# Antibody mutations against a bacterial DUF2383 domain-containing protein

Target sequence: MPLENFGSILNFAEELESQDQEFYEAVAGNPSCSDHKPMFEQFAADAKKNVKTVQRTRRENVTEMILEPIKGFVRAPYCEVCQAAPGMTAADALATANRLEDRAVRYYTEAAAKIKALPEVARALKLLAKKHKARCASLATI

Starting antibody Fv, with each chain numbered sequentially: VH: QVQLQESGPGLVKPSQTLSLTCSFSGFSSSLDSMVHGWIRQPSGKGLEWLAYINLSGNKYYNPSLKSRLTISKDTSKNQVSLKITSVTAADTAVYFCARVRFLVFDYWGQGTLVTVSS VL: DIQMTQSTSSLSASVGDRVTITCRASQRIYGSLAWYQQKPGKAVKLLIYYANNLQSGVPSRFSGSGSGTDYTLTISSLQQEDFATYFCQQAYDDRLTFGQGTKLEIK

Here is the predicted structure of the unmutated complex.
Amino acid sequence: MPLENFGSILNFAEELESQDQEFYEAVAGNPSCSDHKPMFEQFAADAKKNVKTVQRTRRENVTEMILEPIKGFVRAPYCEVCQAAPGMTAADALATANRLEDRAVRYYTEAAAKIKALPEVARALKLLAKKHKARCASLATI
Amino acid sequence: QVQLQESGPGLVKPSQTLSLTCSFSGFSSSLDSMVHGWIRQPSGKGLEWLAYINLSGNKYYNPSLKSRLTISKDTSKNQVSLKITSVTAADTAVYFCARVRFLVFDYWGQGTLVTVSS
Amino acid sequence: DIQMTQSTSSLSASVGDRVTITCRASQRIYGSLAWYQQKPGKAVKLLIYYANNLQSGVPSRFSGSGSGTDYTLTISSLQQEDFATYFCQQAYDDRLTFGQGTKLEIK
């Protein structure tokens, strides 16, 4: 889907966070990843909160504002492989978490730049980018 | 293991409403944020997307059928439903439910045949 | 709507052959393409998503490629279980559309 307006941008954000939640819940329950279970549980909880933040941002900024469609913004660069497999090692799970968090930083940073005409929406997207940057930093300490 | 299972009436008379239900199991707990949808296939023909519903409850319909379609979600039962009003013989098909990820259908049910006939 | 065209409706091949199935979109879709396998009486299976990503559990003999409007599914060494109908699907626009399918038959 082209990311042409704030609705499509927020719908995709919701999908990203929901996939992250599913992934982190699955690896938190995987015995091979037990050494990192509290972290993965926290990341899953954070993804759930981020879904709620995205939903609230949409509700609070619904208007009949007509904007020119955003050009050159598409989903495909952000549709990262994110599969929790029964045989996944802790190292594989951590590598995947790094990719998911980096993808989220890239998406929210670009989306905020593309939607500057709606400054409250752009601010919410920048905050989400900052939250994901903090998780990247946490992963780097392992 | 992830499982999706369609349930439908088998036979529906013209002008009636077709009701379908999809039940989901084997997903991780607290992942009721699944996006699911419906696809149909008339005998010997291609696949036609019908609808999907996202985590927020936002509903998306095939524009050519939108006036006759209603998708709904019951998260307490892990079920998604589809209704098609005013059915005709053209609505005879195998109906599939599937999980949606980034607009791709990564898990499909086995399908249920619905025949519209007098 | 974005039309997806699979120019070959049926293709005959032998076990061990390299098989290529093509799909063309009516506009650029930026790699937003999936490939599915359907066998009679079986659930449809996702093979490839976003042009070249292999779904978990799909054999490595399946691969996807393409960009712009032109995409391909390749089976590097055909196996008996690969005789099926293959559909492409664009994931670029939320009005989702499929190709009409290519049936792969035993020669």

Every structure here is computed, and every effect on binding comes from a calculated assessment of the interface rather than an experiment.

## Round 1

Heavy-chain Ser33 grazes target Ser18, while heavy-chain Arg101 lies against target Gln19 and forms a salt bridge with Glu22. What do Ser33Tyr and Arg101Thr do together?

Result: Predicted affinity is about the same, so the starting design remains the running best. Tyr33 rests on target Ser18, and Thr101 meets Gln19 and Val81 without the salt bridge. Gains may offset losses, but the two effects cannot be separated.

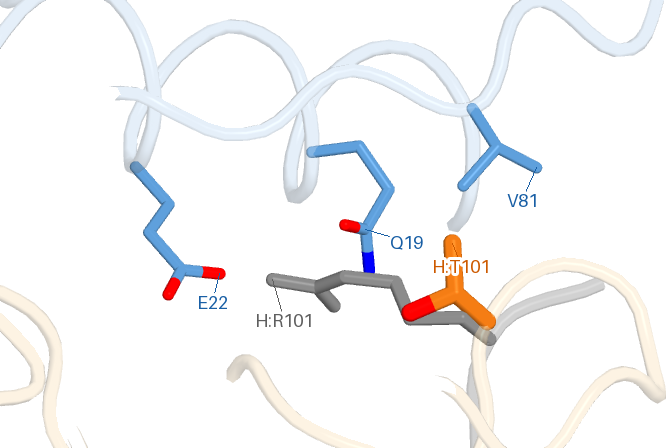
Heavy-chain Arg101Thr, with the old side chain in gray, the new in orange, and target Gln19, Glu22 and Val81 in blue. In every panel, a dashed line is a polar contact in that particular model; the text follows the consensus of the predictions, so the two can differ.

## Round 2

Heavy-chain Ser28 brushes target Glu25, and heavy-chain Val35 has no lasting target contact. How do Ser28Pro and Val35Thr fare?

Result: The design ranks higher, and both mutations are kept. Pro28 sits against target Glu22, while Thr35 stays off the interface. Proline may also steady the CDR-H1 loop, though either mutation could be responsible.

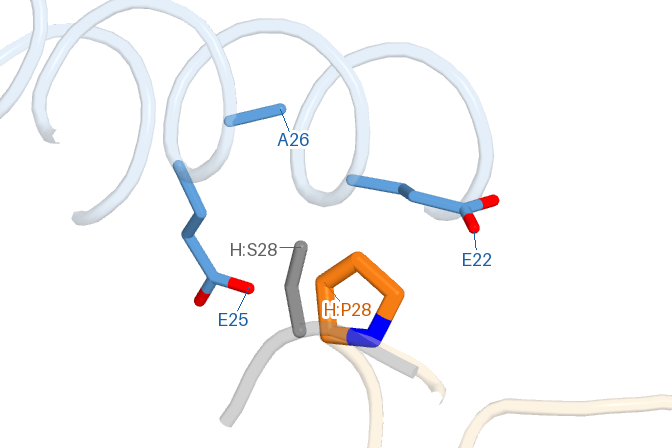
Heavy-chain Ser28Pro with target Glu22, Glu25 and Ala26.

## Round 3

Heavy-chain Phe102, in CDR-H3, contacts target Phe12, Glu15, Leu16, Gln19, Cys79 and Val81, with a backbone hydrogen bond to Glu15. Light-chain Ser32 just reaches target Ala76. What follows from Phe102Leu and Ser32Thr?

Result: The pair scores far below the running best and is dropped. The antibody cannot be placed reliably, so its new contacts are unknown. Leucine may be too small for the largely hydrophobic site the ring fills, but Thr32 could also contribute.

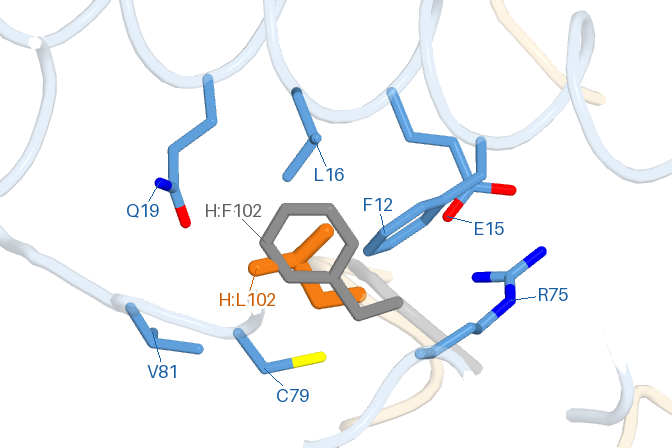
Heavy-chain Phe102Leu with target residues including Phe12, Glu15, Leu16 and Cys79.

## Round 4

Heavy-chain Pro28 rests on target Glu22. Light-chain Tyr92 contacts target Pro2 and Val74 and shares a backbone-to-backbone hydrogen bond with Met1. What is the effect of Pro28His with Tyr92Lys?

Result: The modelled interface deteriorates, and neither mutation is kept. His28 meets target Ala26 instead of Glu22. Lys92 retains the backbone bond and Pro2 but loses Val74, suggesting that a flexible, charged side chain covers this nonpolar patch less well. Histidine may share the cost.

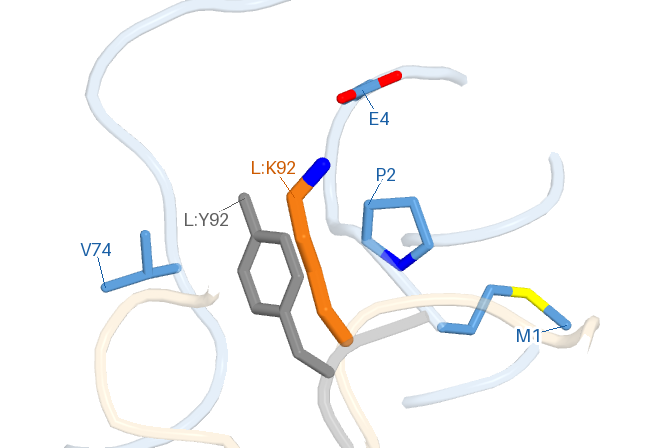
Light-chain Tyr92Lys with target Met1, Pro2, Glu4 and Val74.

## Round 5

Light-chain Gln55, in CDR-L2, hydrogen-bonds to target Gln83. What happens with Gln55Leu?

Result: Predicted affinity is higher, and Leu55 joins the running best. It lies against target Gln83, while heavy-chain Arg101 and Asp106 gain contact with target Val81, and heavy-chain Phe102 with Glu80. Heavy-chain Pro28 leaves target Glu22, and hydrogen bonds to target Asn11 and Glu14 disappear. A closer fit along the target's Glu80–Gln83 loop probably outweighs these losses.

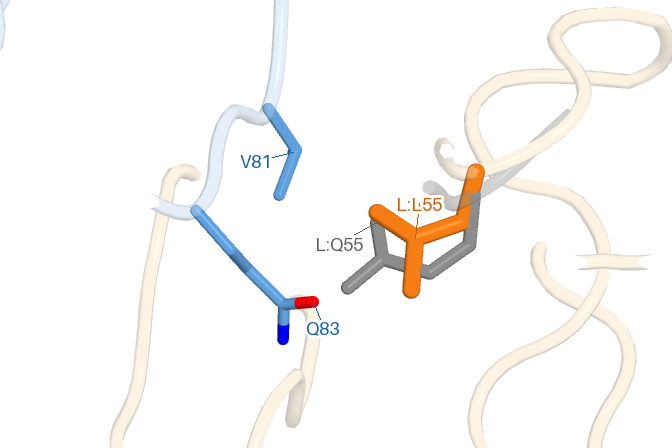
Light-chain Gln55Leu with target Val81 and Gln83, the old binder overlaid on the new pose.

## Round 6

Light-chain Leu33, in CDR-L1, has no consistent contact with the target. How does Leu33Val compare?

Result: The ranking hardly moves, and Leu33 stays. Valine does not engage the target either, which probably explains why this conservative swap matters little.

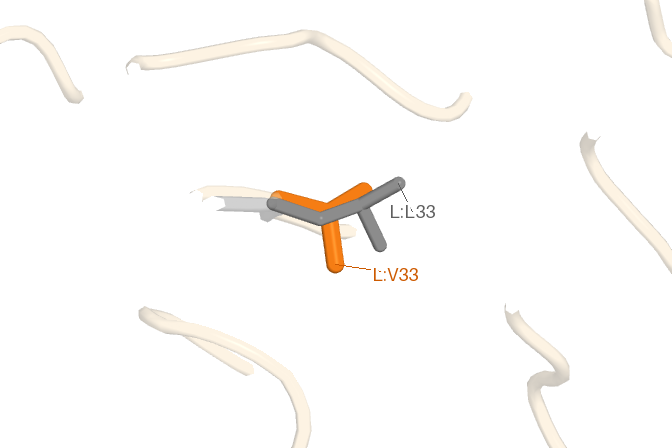
Light-chain Leu33Val, with no target residue near enough to draw.

## Round 7

Heavy-chain Leu55, in CDR-H2, lies across target Glu14, Glu15 and Ser18, and light-chain Ser32 grazes target Ala76. Where do Leu55Asn and Ser32Val place the design?

Result: It ranks far lower, and both are discarded. Asn55 offers only a hydrogen bond to target Ser18, and Val32 makes no stable contact. Heavy-chain Ser56 regains its bond to target Glu14, but light-chain Tyr49 loses one to Glu80. Losing leucine's broad coverage of the helix is one plausible cause.

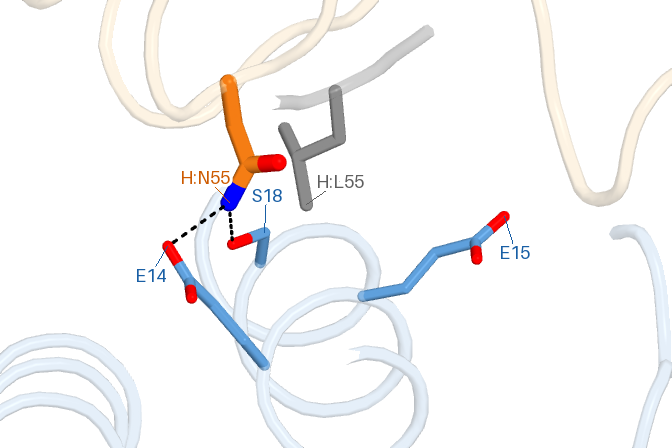
Heavy-chain Leu55Asn with target Glu14, Glu15 and Ser18.

## Round 8

Heavy-chain Val100 has no regular target partner, while light-chain Tyr30 leans on target Val74. What comes of Val100Ala plus Tyr30Met?

Result: The modelled interface improves, and both carry forward. Ala100 only brushes target Glu15, and Met30 only brushes Ala76. Heavy-chain Pro28 returns to target Glu22 and light-chain Leu55 gains Val81, though heavy-chain Phe102 loses Gln19. The new residues' own contacts do not explain the gain, which may be indirect.

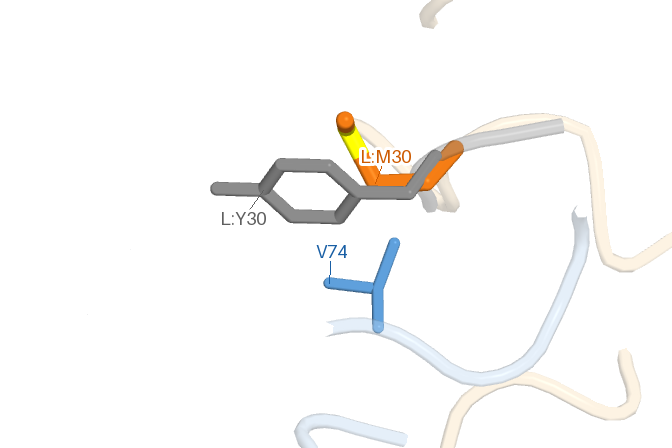
Light-chain Tyr30Met with target Val74.

## Round 9

Heavy-chain Arg101 now contacts target Gln19 and Val81 besides pairing with Glu22. What does Arg101Leu do alone?

Result: Predicted affinity is much lower, so arginine stays. Leucine still reaches target Gln19 and Val81, but the salt bridge goes, as does the hydrogen bond from heavy-chain Ser29 to Glu22. Depriving this acidic residue of partners likely costs more than new contacts elsewhere return.

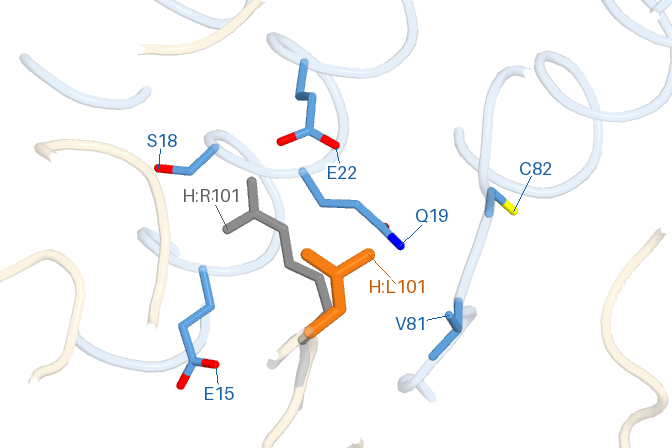
Heavy-chain Arg101Leu with target residues including Gln19, Glu22 and Val81.

## Round 10

From the same heavy-chain Arg101 contacts with target Gln19, Glu22 and Val81, how does Arg101Asn fare?

Result: It scores below the running best and is set aside. Asn101 hydrogen-bonds to target Gln19 and touches Val81, but the salt bridge is lost, along with heavy-chain Phe102's backbone bond to Glu15. A neutral polar group appears to replace arginine only in part.

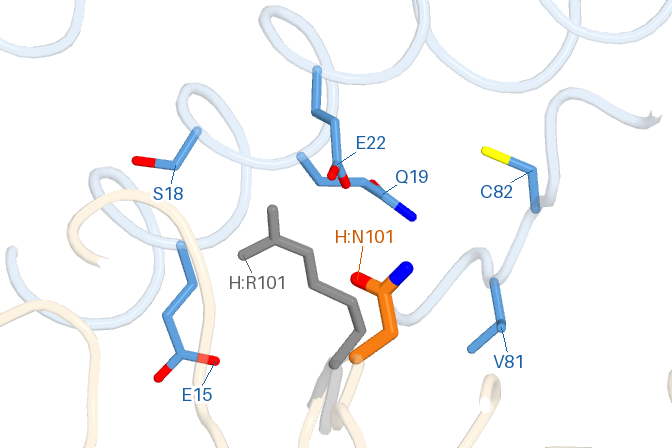
Heavy-chain Arg101Asn with target residues including Gln19, Glu22 and Val81.

## Round 11

Heavy-chain Ala100 skims target Glu15, next to Arg101 and its salt bridge with target Glu22. What if Ala100Leu accompanies Arg101Leu?

Result: The design ranks far lower, leaving the running best unchanged. Leu100 finds no steady partner, and Leu101 contacts target Gln19 and Val81 without Glu22. Arg101Leu alone causes a large drop, so it may account for this one.

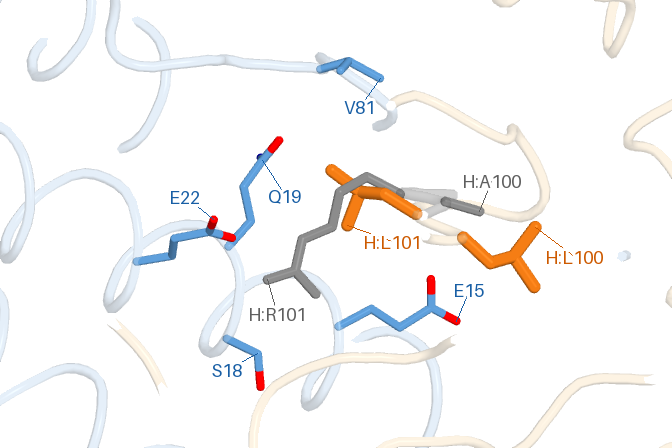
Heavy-chain Ala100Leu and Arg101Leu with target Glu15, Ser18, Gln19, Glu22 and Val81.

## Round 12

Heavy-chain Pro28 sits against target Glu22, and light-chain Ala91 lightly touches target Met1. How do Pro28Ser and Ala91Val compare?

Result: They score about level with the running best and are not adopted. Ser28 hydrogen-bonds to the backbone of target Glu22, while Val91 remains marginal at Met1. One contact may substitute for another, so proline does not appear essential.

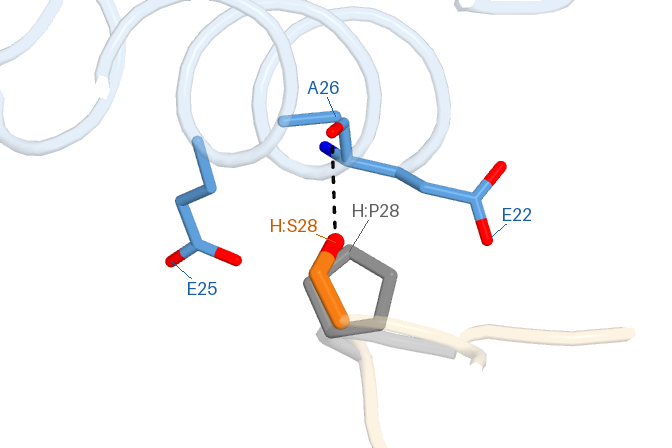
Heavy-chain Pro28Ser with target Glu22, Glu25 and Ala26.

## Round 13

Heavy-chain Phe102 nestles among target Phe12, Glu15, Leu16, Cys79 and Glu80, while light-chain Ser32 grazes target Met1 and Ala76. What do Phe102Asn and Ser32Leu bring?

Result: The modelled interface deteriorates sharply, and both are rejected. Asn102 keeps the backbone bond to target Glu15 and hydrogen-bonds to Arg75, but the ring's packing is gone. Leu32 meets target Ala76 and Cys79. The antibody shifts, and heavy-chain Pro28 and Ser29 lose target Glu22. The ring probably anchors the pose, although added bulk at light-chain 32 could also displace it.

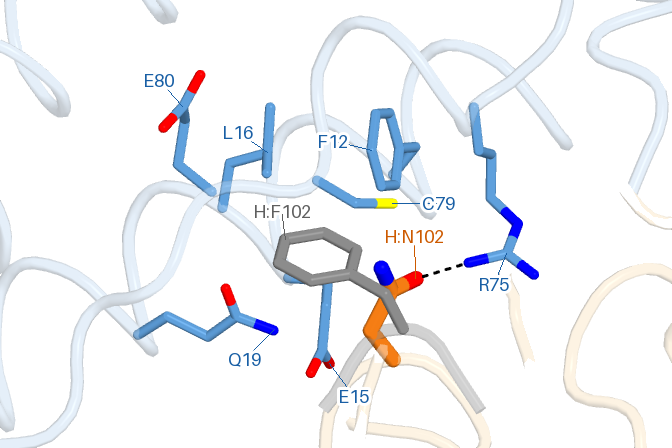
Heavy-chain Phe102Asn with target residues including Phe12, Glu15, Leu16, Arg75 and Cys79.

## Round 14

Heavy-chain Tyr107 rests on target Gln83. Light-chain Tyr49, in the framework, lies against target Glu80 and Val81, hydrogen-bonding to Glu80 and the Val81 backbone. What is the effect of Tyr107Ser with Tyr49Phe?

Result: Predicted affinity is far lower, and both tyrosines stay. Phe49 keeps the packing but, lacking a hydroxyl, loses both bonds. Ser107 trades packing for a hydrogen bond to target Gln83, and heavy-chain Ser29 loses its bond to Glu22. The missing hydroxyl is a likely cause, though it is not tested alone.

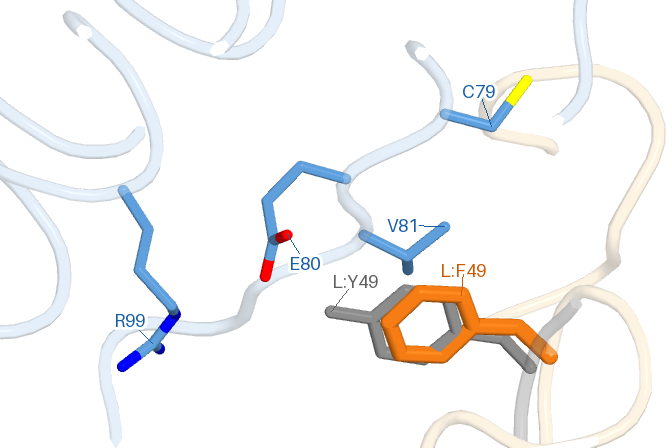
Light-chain Tyr49Phe with target Cys79, Glu80, Val81 and Arg99.

## Round 15

Heavy-chain Met34 only just reaches target Glu22, as light-chain Ser32 does target Met1 and Ala76. How do Met34Asn and Ser32Met perform?

Result: The pair scores far below the running best and is dropped. Asn34 still grazes target Glu22, and Met32 presses against Arg75 and Ala76. Light-chain Leu55 loses target Val81, and light-chain Tyr92 loses Pro2. Met32 may disturb the light chain's fit, or Asn34 may unsettle CDR-H1.

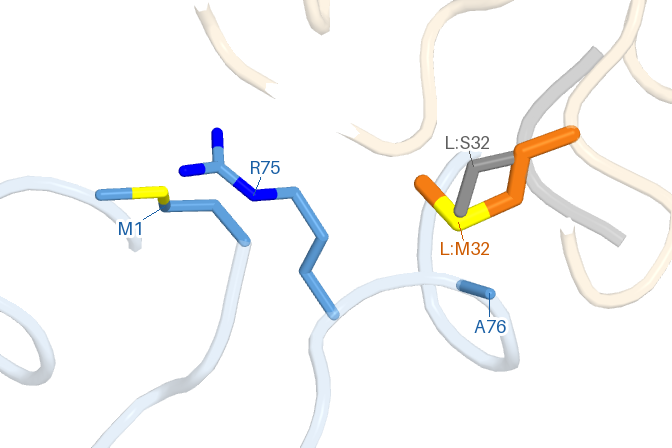
Light-chain Ser32Met with target Met1, Arg75 and Ala76.

## Round 16

Heavy-chain Leu55 covers target Glu14 and Glu15. Light-chain Tyr92 lies against target Met1 and Pro2, with its backbone bond to Met1. What follows from Leu55Pro and Tyr92Arg?

Result: The design ranks much lower, and neither is kept. Pro55 has no lasting target contact, while Arg92 loses the backbone bond and merely skims Met1 and Pro2. Two separate patches loosen, and both probably contribute.

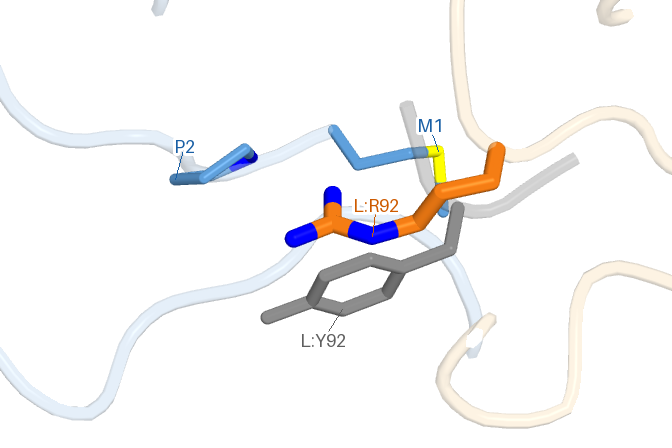
Light-chain Tyr92Arg with target Met1 and Pro2.

## The overall best design

The design from round 8 is the overall best, ranking far higher than the start with a confidently predicted interface. It carries heavy-chain Ser28Pro, Val35Thr and Val100Ala, and light-chain Tyr30Met and Gln55Leu.

Final sequence: VH: QVQLQESGPGLVKPSQTLSLTCSFSGFPSSLDSMTHGWIRQPSGKGLEWLAYINLSGNKYYNPSLKSRLTISKDTSKNQVSLKITSVTAADTAVYFCARARFLVFDYWGQGTLVTVSS VL: DIQMTQSTSSLSASVGDRVTITCRASQRIMGSLAWYQQKPGKAVKLLIYYANNLLSGVPSRFSGSGSGTDYTLTISSLQQEDFATYFCQQAYDDRLTFGQGTKLEIK

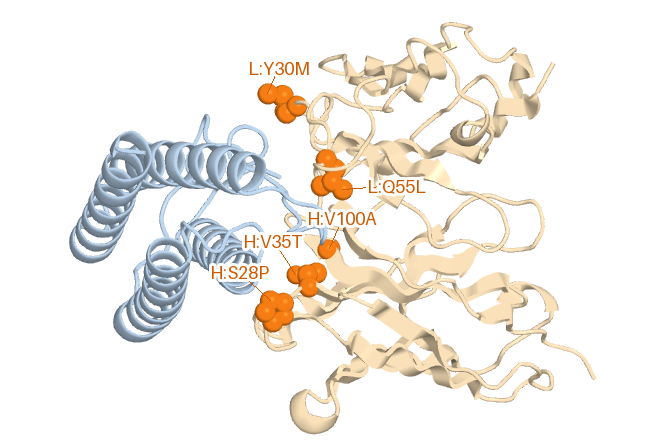
The final complex, with the target in pale blue, the binder in pale orange and side chains that differ from the start as orange spheres.

## What this target wants from a binder

At the centre, the predictions favor an aromatic ring at heavy-chain 102, against target Phe12, Leu16 and Cys79. They also favor arginine at heavy-chain 101, joining heavy-chain Arg99 and Ser29 around target Glu22. Threonine at 101 holds level, but is tested only alongside heavy-chain Ser33Tyr, which may compensate.

Along the target's Glu80–Gln83 loop, they favor hydrophobic leucine at light-chain 55, the only gain traced to a single mutation. Paired mutations suggest keeping tyrosine at light-chain 49 for its hydrogen bonds and at heavy-chain 107 for packing. Similar evidence supports light-chain Tyr92 at the target's N-terminus and heavy-chain Leu55 across target Glu14 and Glu15.

The predictions disfavor swapping these packing residues for small polar or charged ones, or replacing heavy-chain Arg101 with leucine. They also suggest keeping light-chain Ser32 small: every larger replacement tried ranks far lower, although each comes with a second mutation.